Substitutions in a nanobody directed at a Myroides DUF2185 protein

The site on the DUF2185 domain-containing protein from Myroides posed a mixed chemical problem. Its strands presented nonpolar side chains, while the surrounding loops and a helix carried acidic ones, so a binder had to cover a greasy surface close to charges that are costly to remove from water.

Target sequence: MKIENEQENKAVITSRDIINGKSFISYVYYDEDGDWQFFDGETIKEQDAAVISIQQILTLDTSLRNLPEMEIDTCVTRNSVGDTWQIG

Starting nanobody (VHH) sequence: DVQLVESGGGLVQAGGSLGLSCAASGTLTSLGIVGWYRQAPGKQREMVATSLSRRTQNYADSAKGRFTISRDNAKNTVYLQMNSLKPEDTAVYYCNYIKYLWGDSYDNYWGQGTQVTVSS

Folding the sequences together gives this model.
Amino acid sequence: MKIENEQENKAVITSRDIINGKSFISYVYYDEDGDWQFFDGETIKEQDAAVISIQQILTLDTSLRNLPEMEIDTCVTRNSVGDTWQIG
Amino acid sequence: DVQLVESGGGLVQAGGSLGLSCAASGTLTSLGIVGWYRQAPGKQREMVATSLSRRTQNYADSAKGRFTISRDNAKNTVYLQMNSLKPEDTAVYYCNYIKYLWGDSYDNYWGQGTQVTVSS
Repeated sequence: MKIENEQENKAVITSRDIINGKSFISYVYYDEDGDWQFFDGETIKEQDAAVISIQQILTLDTSLRNLPEMEIDTCVTRNSVGDTWQIG
Repeated sequence: DVQLVESGGGLVQAGGSLGLSCAASGTLTSLGIVGWYRQAPGKQREMVATSLSRRTQNYADSAKGRFTISRDNAKNTVYLQMNSLKPEDTAVYYCNYIKYLWGDSYDNYWGQGTQVTVSS
């Protein structure tokens, strides 16, 4: 799945720190249910999670359009905003 | 509205194993975190294990390597496999489900708890 082929109103999970610009997306998981997770690392805190739309996350970080074709249960990472995504 | 019912608690000798189950009356959505917490007498409730998905799981240090959280999507059921049990694992174990809503809003559901007692 390419992220730009998702419906714009599809719900995704991320963190408040990413929404507020305090950190950047370094971890993307297209999970076993075909849902998207966007975090600044592999560890999440339940109280930090938030749900927004595909349209909203793409507005927050346009570099997500450079994500590879994602298979179910596949994650990718990067070290900085300008880096290419690496399959993890 | 989601109701959670734990089962599988009981009395077990130290070194033994016990499997807990949590049946949900409603659908556990993929944008929600399931978890197991425990509370021993006179102590605060503590996280044991949580899972958003297969790759997104947390374990308390006391549970790592001994306990495994899992989820059966077809049965709307959450499991906690507990191995190498110790007397300090004695507690009431609670199933938890956090259903995320839009933004940072969420609903938080708890079961009634199931007693686990580990004898020396």

All structures and outcomes here were computed predictions, and none was confirmed by experiment. Residues were numbered sequentially along each chain, not by an antibody scheme. Every substitution was made in the binder, and each mutant was built from and compared with the running best, initially the starting nanobody.

(1) S53H replaced a CDR2 serine that hydrogen-bonded to target Gln37. The substitution was expected to hurt. Histidine kept that bond and added contact with target Tyr29, but the neighboring binder residues Leu52 and Arg54 each lost an interaction, suggesting that the larger ring displaced the loop.

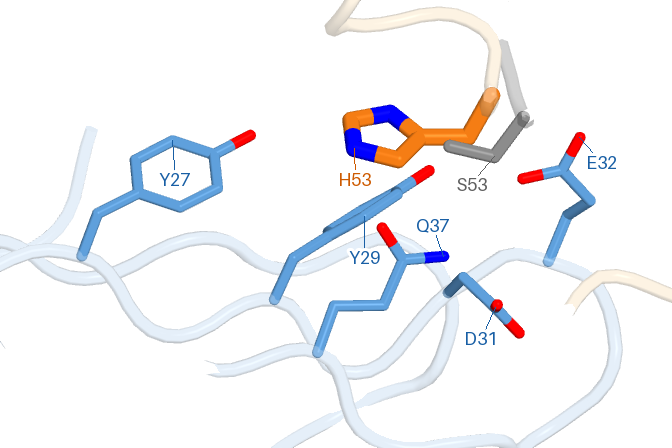
S53H near target Tyr29 and Gln37, with the old side chain in gray, the new one in orange and target residues in blue. Only one of the repeated predictions is pictured each time, with dashes for its possible hydrogen bonds; only those that persist from model to model count as bonds in the text.

(2) R54K altered a CDR2 arginine that formed a salt bridge with target Asp73 and met target Glu32 through packing and a backbone hydrogen bond. Little change was predicted, and arginine was retained. Lysine kept only the packing against Glu32; a positive charge near these acids may have mattered more than the particular bonds.

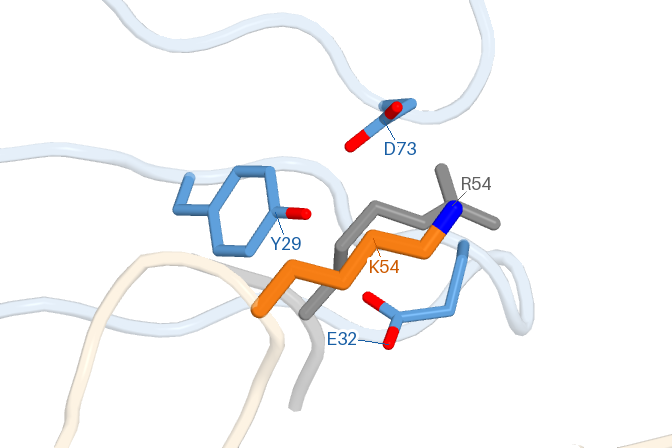
R54K beside target Tyr29, Glu32 and Asp73.

(3) L31M exchanged the CDR1 leucine lying against target Ala11 and Ile13. The mutant came out about level with the running best and was not adopted. Methionine preserved both contacts and also reached target Val12 and Asp35, so either nonpolar side chain appeared adequate.

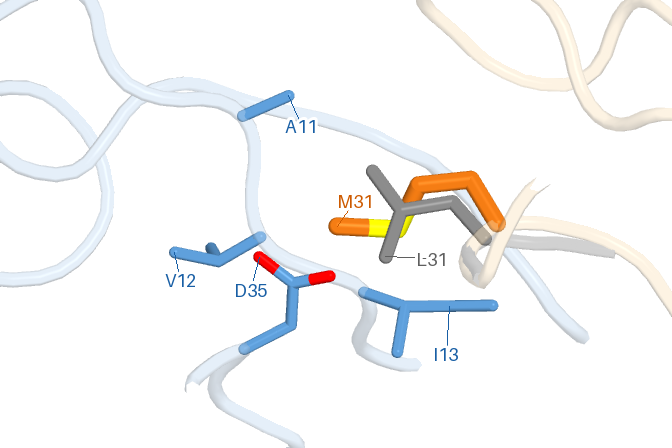
L31M with target Ala11, Val12, Ile13 and Asp35.

(4) S30D and L101V were made together. In CDR1, Ser30 had touched target Asp33 and hydrogen-bonded to Asp35, while Leu101 in CDR3 only grazed target Val51. The pair was expected to hurt severely. No reliable binding arrangement emerged. Repulsion between the new aspartate and the target's acids was plausible, although neither substitution was tested alone.

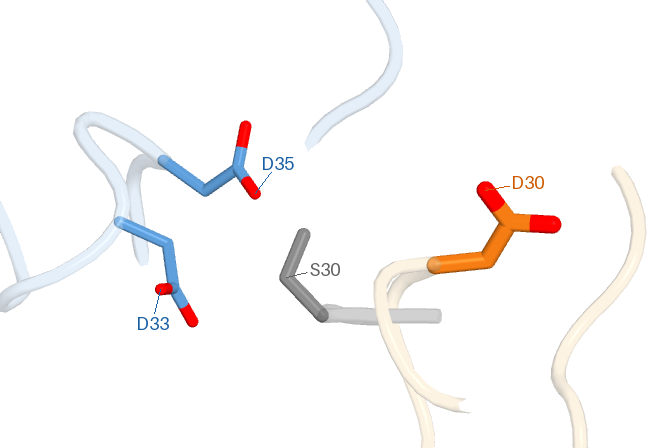
S30D, overlaid on the earlier design's pose, near target Asp33 and Asp35.

(5) S30V changed the same serine and was paired with R55T, at a CDR2 arginine resting on target Tyr29 and Cys75. Together they were expected to hurt greatly, and the nanobody could not be placed with confidence. Loss of the hydroxyl, loss of the long cationic side chain, or both could have been responsible.

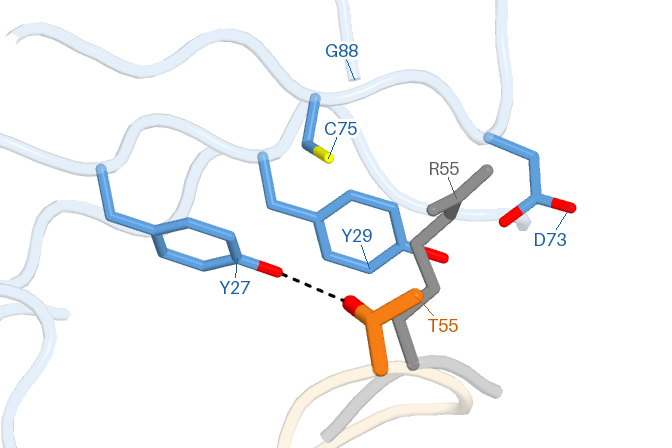
R55T near target Tyr29, Asp73 and Cys75.

(6) T56N replaced a CDR2 threonine that hydrogen-bonded to target Gln37 and touched Ile44. It was expected neither to help nor to hurt, and threonine stayed. Asparagine still met target Ile44 and bonded instead to the backbone of target Glu42, apparently an even trade.

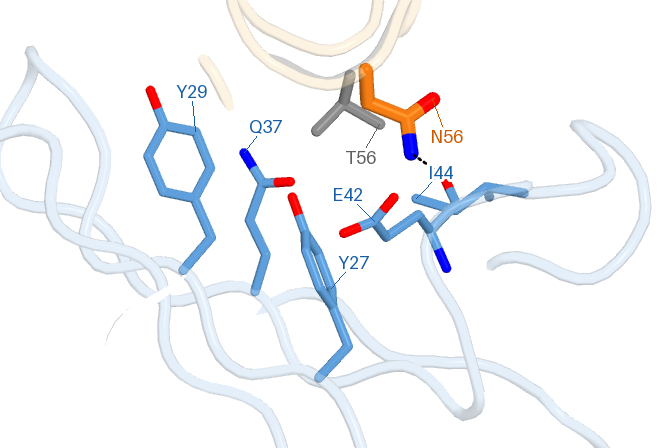
T56N among target Gln37, Glu42 and Ile44.

(7) L52E changed a CDR2 leucine nestled among target Ile13, Gln37, Phe39 and Ile44. This was expected to hurt badly. The mutant had no dependable pose, probably because a carboxylate was costly to bury in a largely nonpolar hollow on an acidic protein.

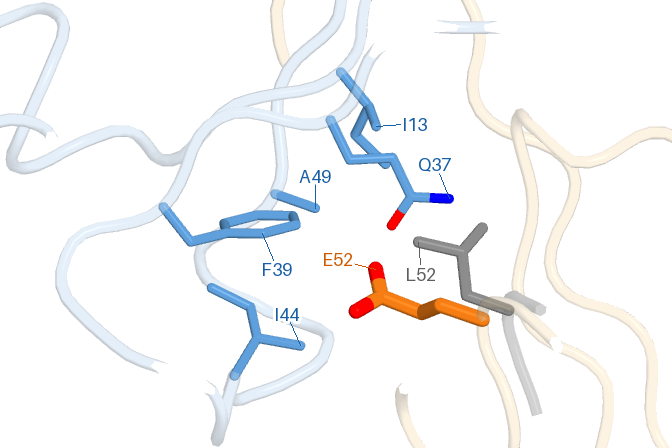
L52E with target Ile13, Gln37, Phe39 and Ile44.

(8) Y100R replaced the CDR3 tyrosine that covered target Ile13, Ala49 and Val51 and hydrogen-bonded to the backbone of Glu46. The prediction was that it would hurt. Arginine touched target Val51 and bonded to the Ala49 backbone but no longer reached Ile13 or Glu46. The aromatic ring seemed to cover this patch better than a charged, flexible chain.

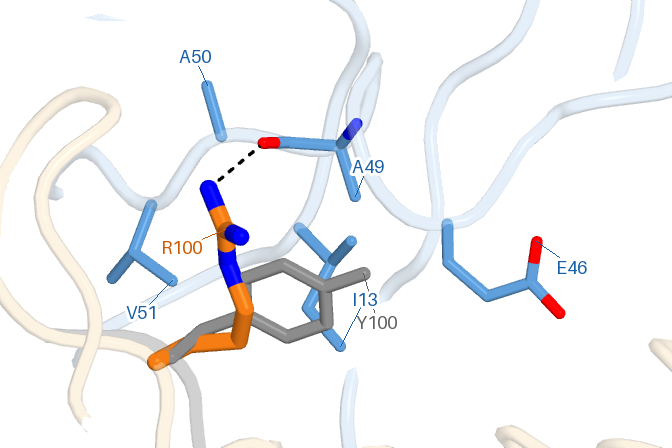
Y100R near target Ile13, Glu46, Ala49 and Val51.

(9) T50Q lengthened a CDR2 residue that both touched and hydrogen-bonded to target Glu46. The expected effect was neutral, and the substitution was not carried forward. Glutamine maintained the bond, and binder framework residue Tyr37 also bonded to Glu46, suggesting that this carboxylate could be satisfied in several ways.

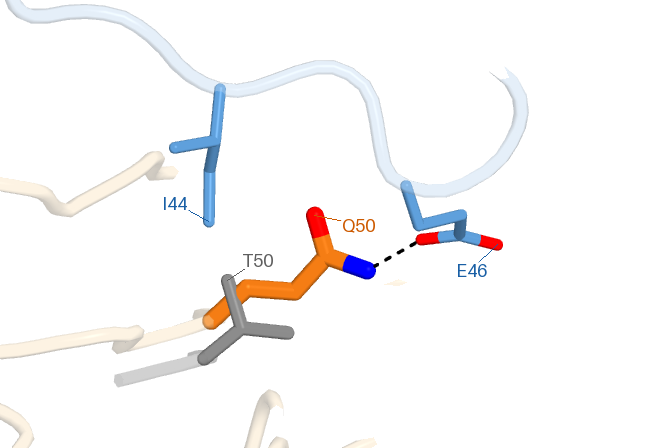
T50Q beside target Ile44 and Glu46.

(10) W102S exchanged the CDR3 tryptophan spread across target Ala11, Val51, Ile52 and Ser53. Serine was expected to hurt here. It only brushed target Val51, presumably leaving bare the strand surface that the indole had covered.

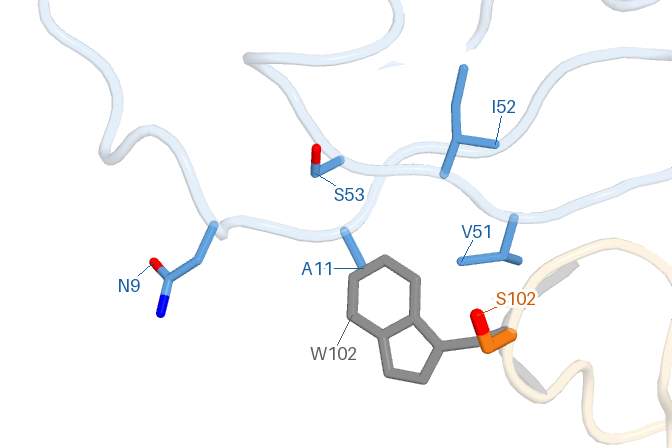
W102S with target Ala11, Val51, Ile52 and Ser53.

(11) L31M, at the leucine contacting target Ala11 and Ile13, was combined with G103P, at a CDR3 glycine bonded backbone to backbone with target Val51. The combination was expected to hurt. Proline made no stable contact, and methionine missed target Ile13. Because L31M alone had been neutral, the likelier cause was proline, which lacks an amide hydrogen and restricts the backbone.

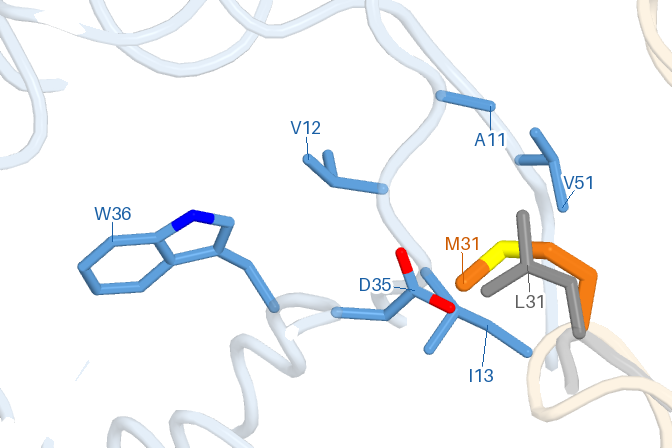
L31M near target Ala11, Val12, Ile13 and Asp35.

(12) I33W in CDR1 and I98V in CDR3 changed two isoleucines that both leaned on target Glu46. This mutant was expected to help and became the running best. Trp33 extended across target Ile44, Lys45 and Glu46, while Val98 retained its contact. Binder Tyr37 replaced Thr50 as a hydrogen-bond partner of Glu46, and binder Ser53 and Thr56 lost their bonds to target Gln37. The smaller valine may have made room for the broad indole, but their contributions were not separated.

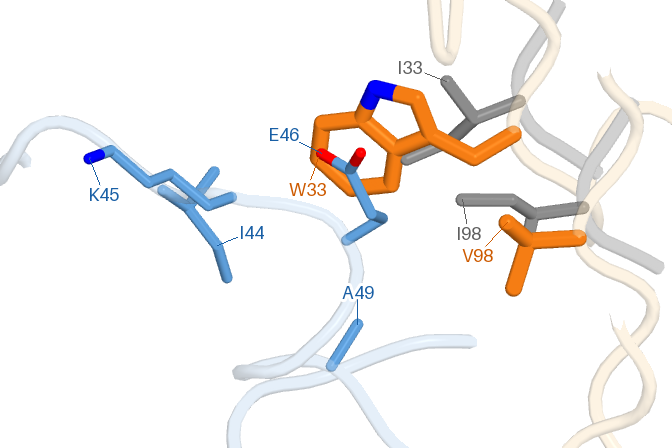
I33W and I98V beside target Ile44, Lys45, Glu46 and Ala49.

(13) S53A removed the hydroxyl of a CDR2 serine that now lay against target Tyr29. It was expected to help, and was carried forward with I33W and I98V. Alanine touched target Asp31, binder Arg54 gained packing with target Asp73, and binder Arg55 gained a backbone hydrogen bond to target Tyr29. Some interactions were lost, including a salt bridge to target Glu32, but the small side chain possibly let the loop settle more favorably.

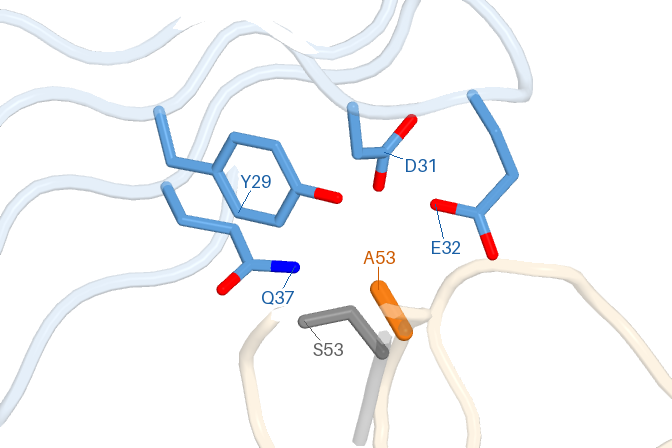
S53A among target Tyr29, Asp31, Glu32 and Gln37.

(14) L52F put an aromatic ring in place of the CDR2 leucine, which at this stage contacted target Ile13 and Gln37. The change was expected to hurt substantially. Phenylalanine additionally reached target Phe39 and Ile44, yet binder Trp33, Tyr37 and Ala53 each lost an interaction. The extra bulk may have pushed other parts of the interface apart.

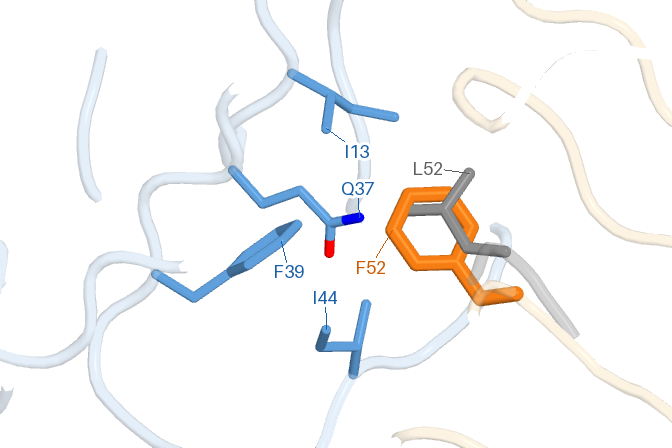
L52F with target Ile13, Gln37, Phe39 and Ile44.

(15) V98P replaced the CDR3 valine adjoining target Glu46. Proline at this position was expected to hurt a great deal. It had no consistent target contact, and binder Leu31, Arg54 and Arg55 lost interactions. A distorted backbone at the base of CDR3 could have spread to the other loops.

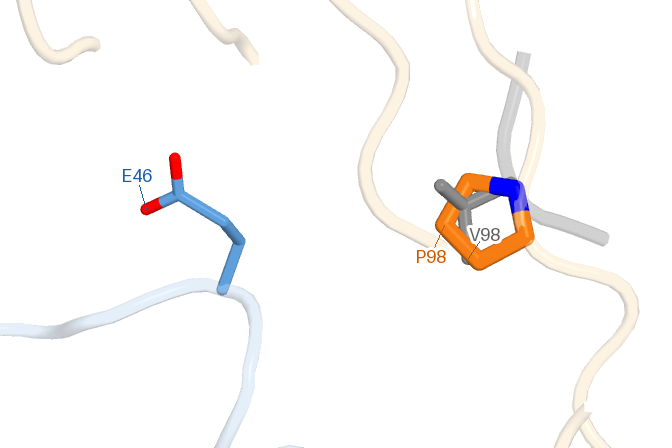
V98P beside target Glu46.

(16) L52I swapped the CDR2 leucine against target Ile13 and Gln37 for its isomer. According to the prediction, the swap would hurt. Isoleucine kept only the Ile13 contact, suggesting that branching nearer the backbone fitted poorly and that shape mattered as well as nonpolar character.

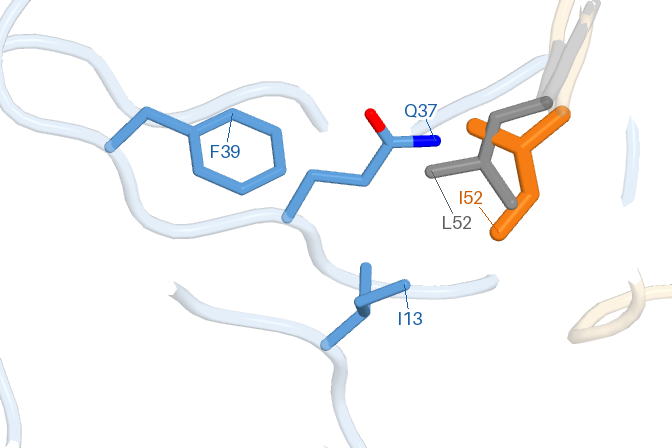
L52I near target Ile13, Gln37 and Phe39.

(17) A53R introduced a positive charge at the CDR2 alanine touching target Asp31. It was expected to hurt sharply. Arginine formed salt bridges with target Asp31 and Asp33, but binder Ser30, Arg54 and Arg55 each gave up a contact. As with histidine, size seemed to be the obstacle, even with a complementary charge.

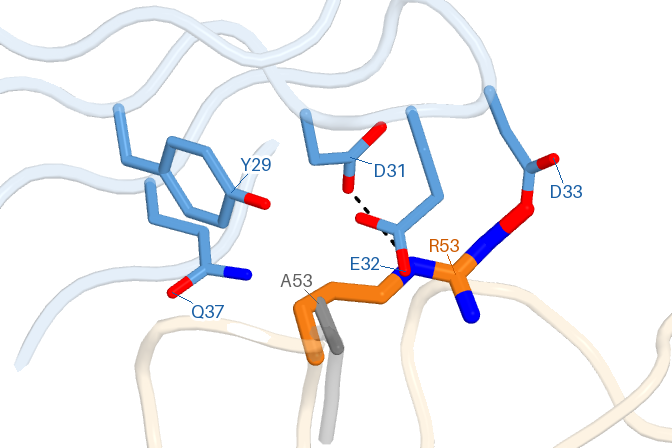
A53R among target Tyr29, Asp31, Glu32 and Asp33.

(18) S30T added a methyl group to the CDR1 serine that touched target Asp33 and hydrogen-bonded to Asp35. The substitution was expected to help and was kept. Threonine made the same contacts, which therefore did not explain the gain; its branching may have steadied the hydroxyl.

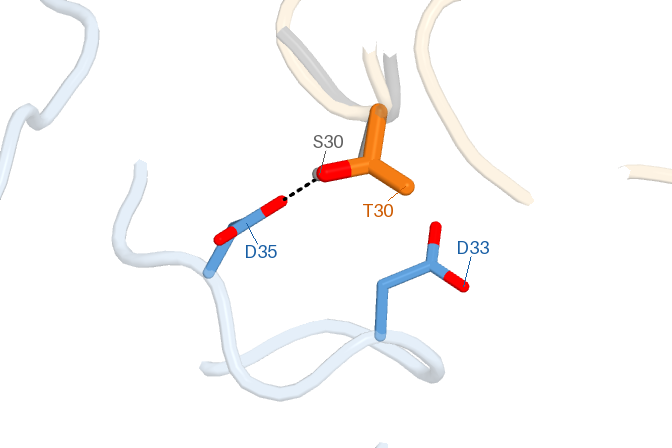
S30T beside target Asp33 and Asp35.

The best design overall carried S30T, I33W, S53A and I98V. Its interface was modelled with confidence and was predicted to be far better than that of the starting nanobody.

Final sequence: DVQLVESGGGLVQAGGSLGLSCAASGTLTTLGWVGWYRQAPGKQREMVATSLARRTQNYADSAKGRFTISRDNAKNTVYLQMNSLKPEDTAVYYCNYVKYLWGDSYDNYWGQGTQVTVSS

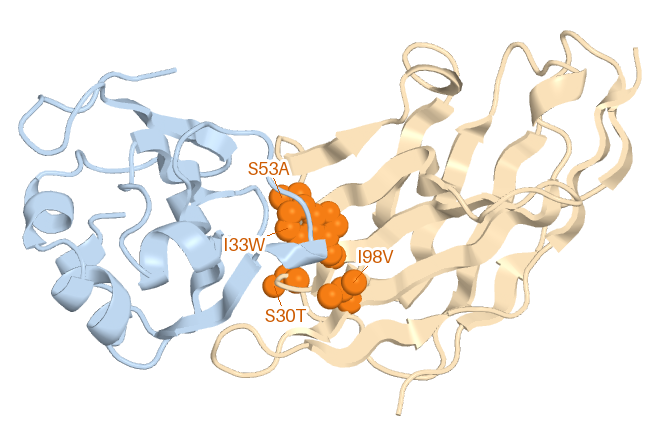
The final complex, with the target in pale blue, the binder in pale orange and side chains that differ from the start as orange spheres.

Taken together, the predictions favored well-fitted nonpolar side chains over the target's strands. Binder position 52 preferred leucine to a charged, aromatic or differently branched residue, whereas position 31 accepted leucine or methionine. In CDR3 they favored the aromatic Tyr100 and Trp102, with Gly103 bonded to the backbone of target Val51. Around target Glu46, they favored binder Trp33 and Val98 as a pair.

Along the target's acidic loop, the favored binder residues were a small one at 53, best alanine, and threonine at 30, whose hydroxyl could bond to target Asp35. Binder positions 50, 54 and 56 each tolerated a polar or like-charged alternative. The predictions argued against bulk at 53, proline at 98 and probably at 103, and, less certainly, removing the hydroxyl at 30 or the arginine at 55. Added contacts, even salt bridges, brought no predicted benefit where the side chain appeared too large for its place.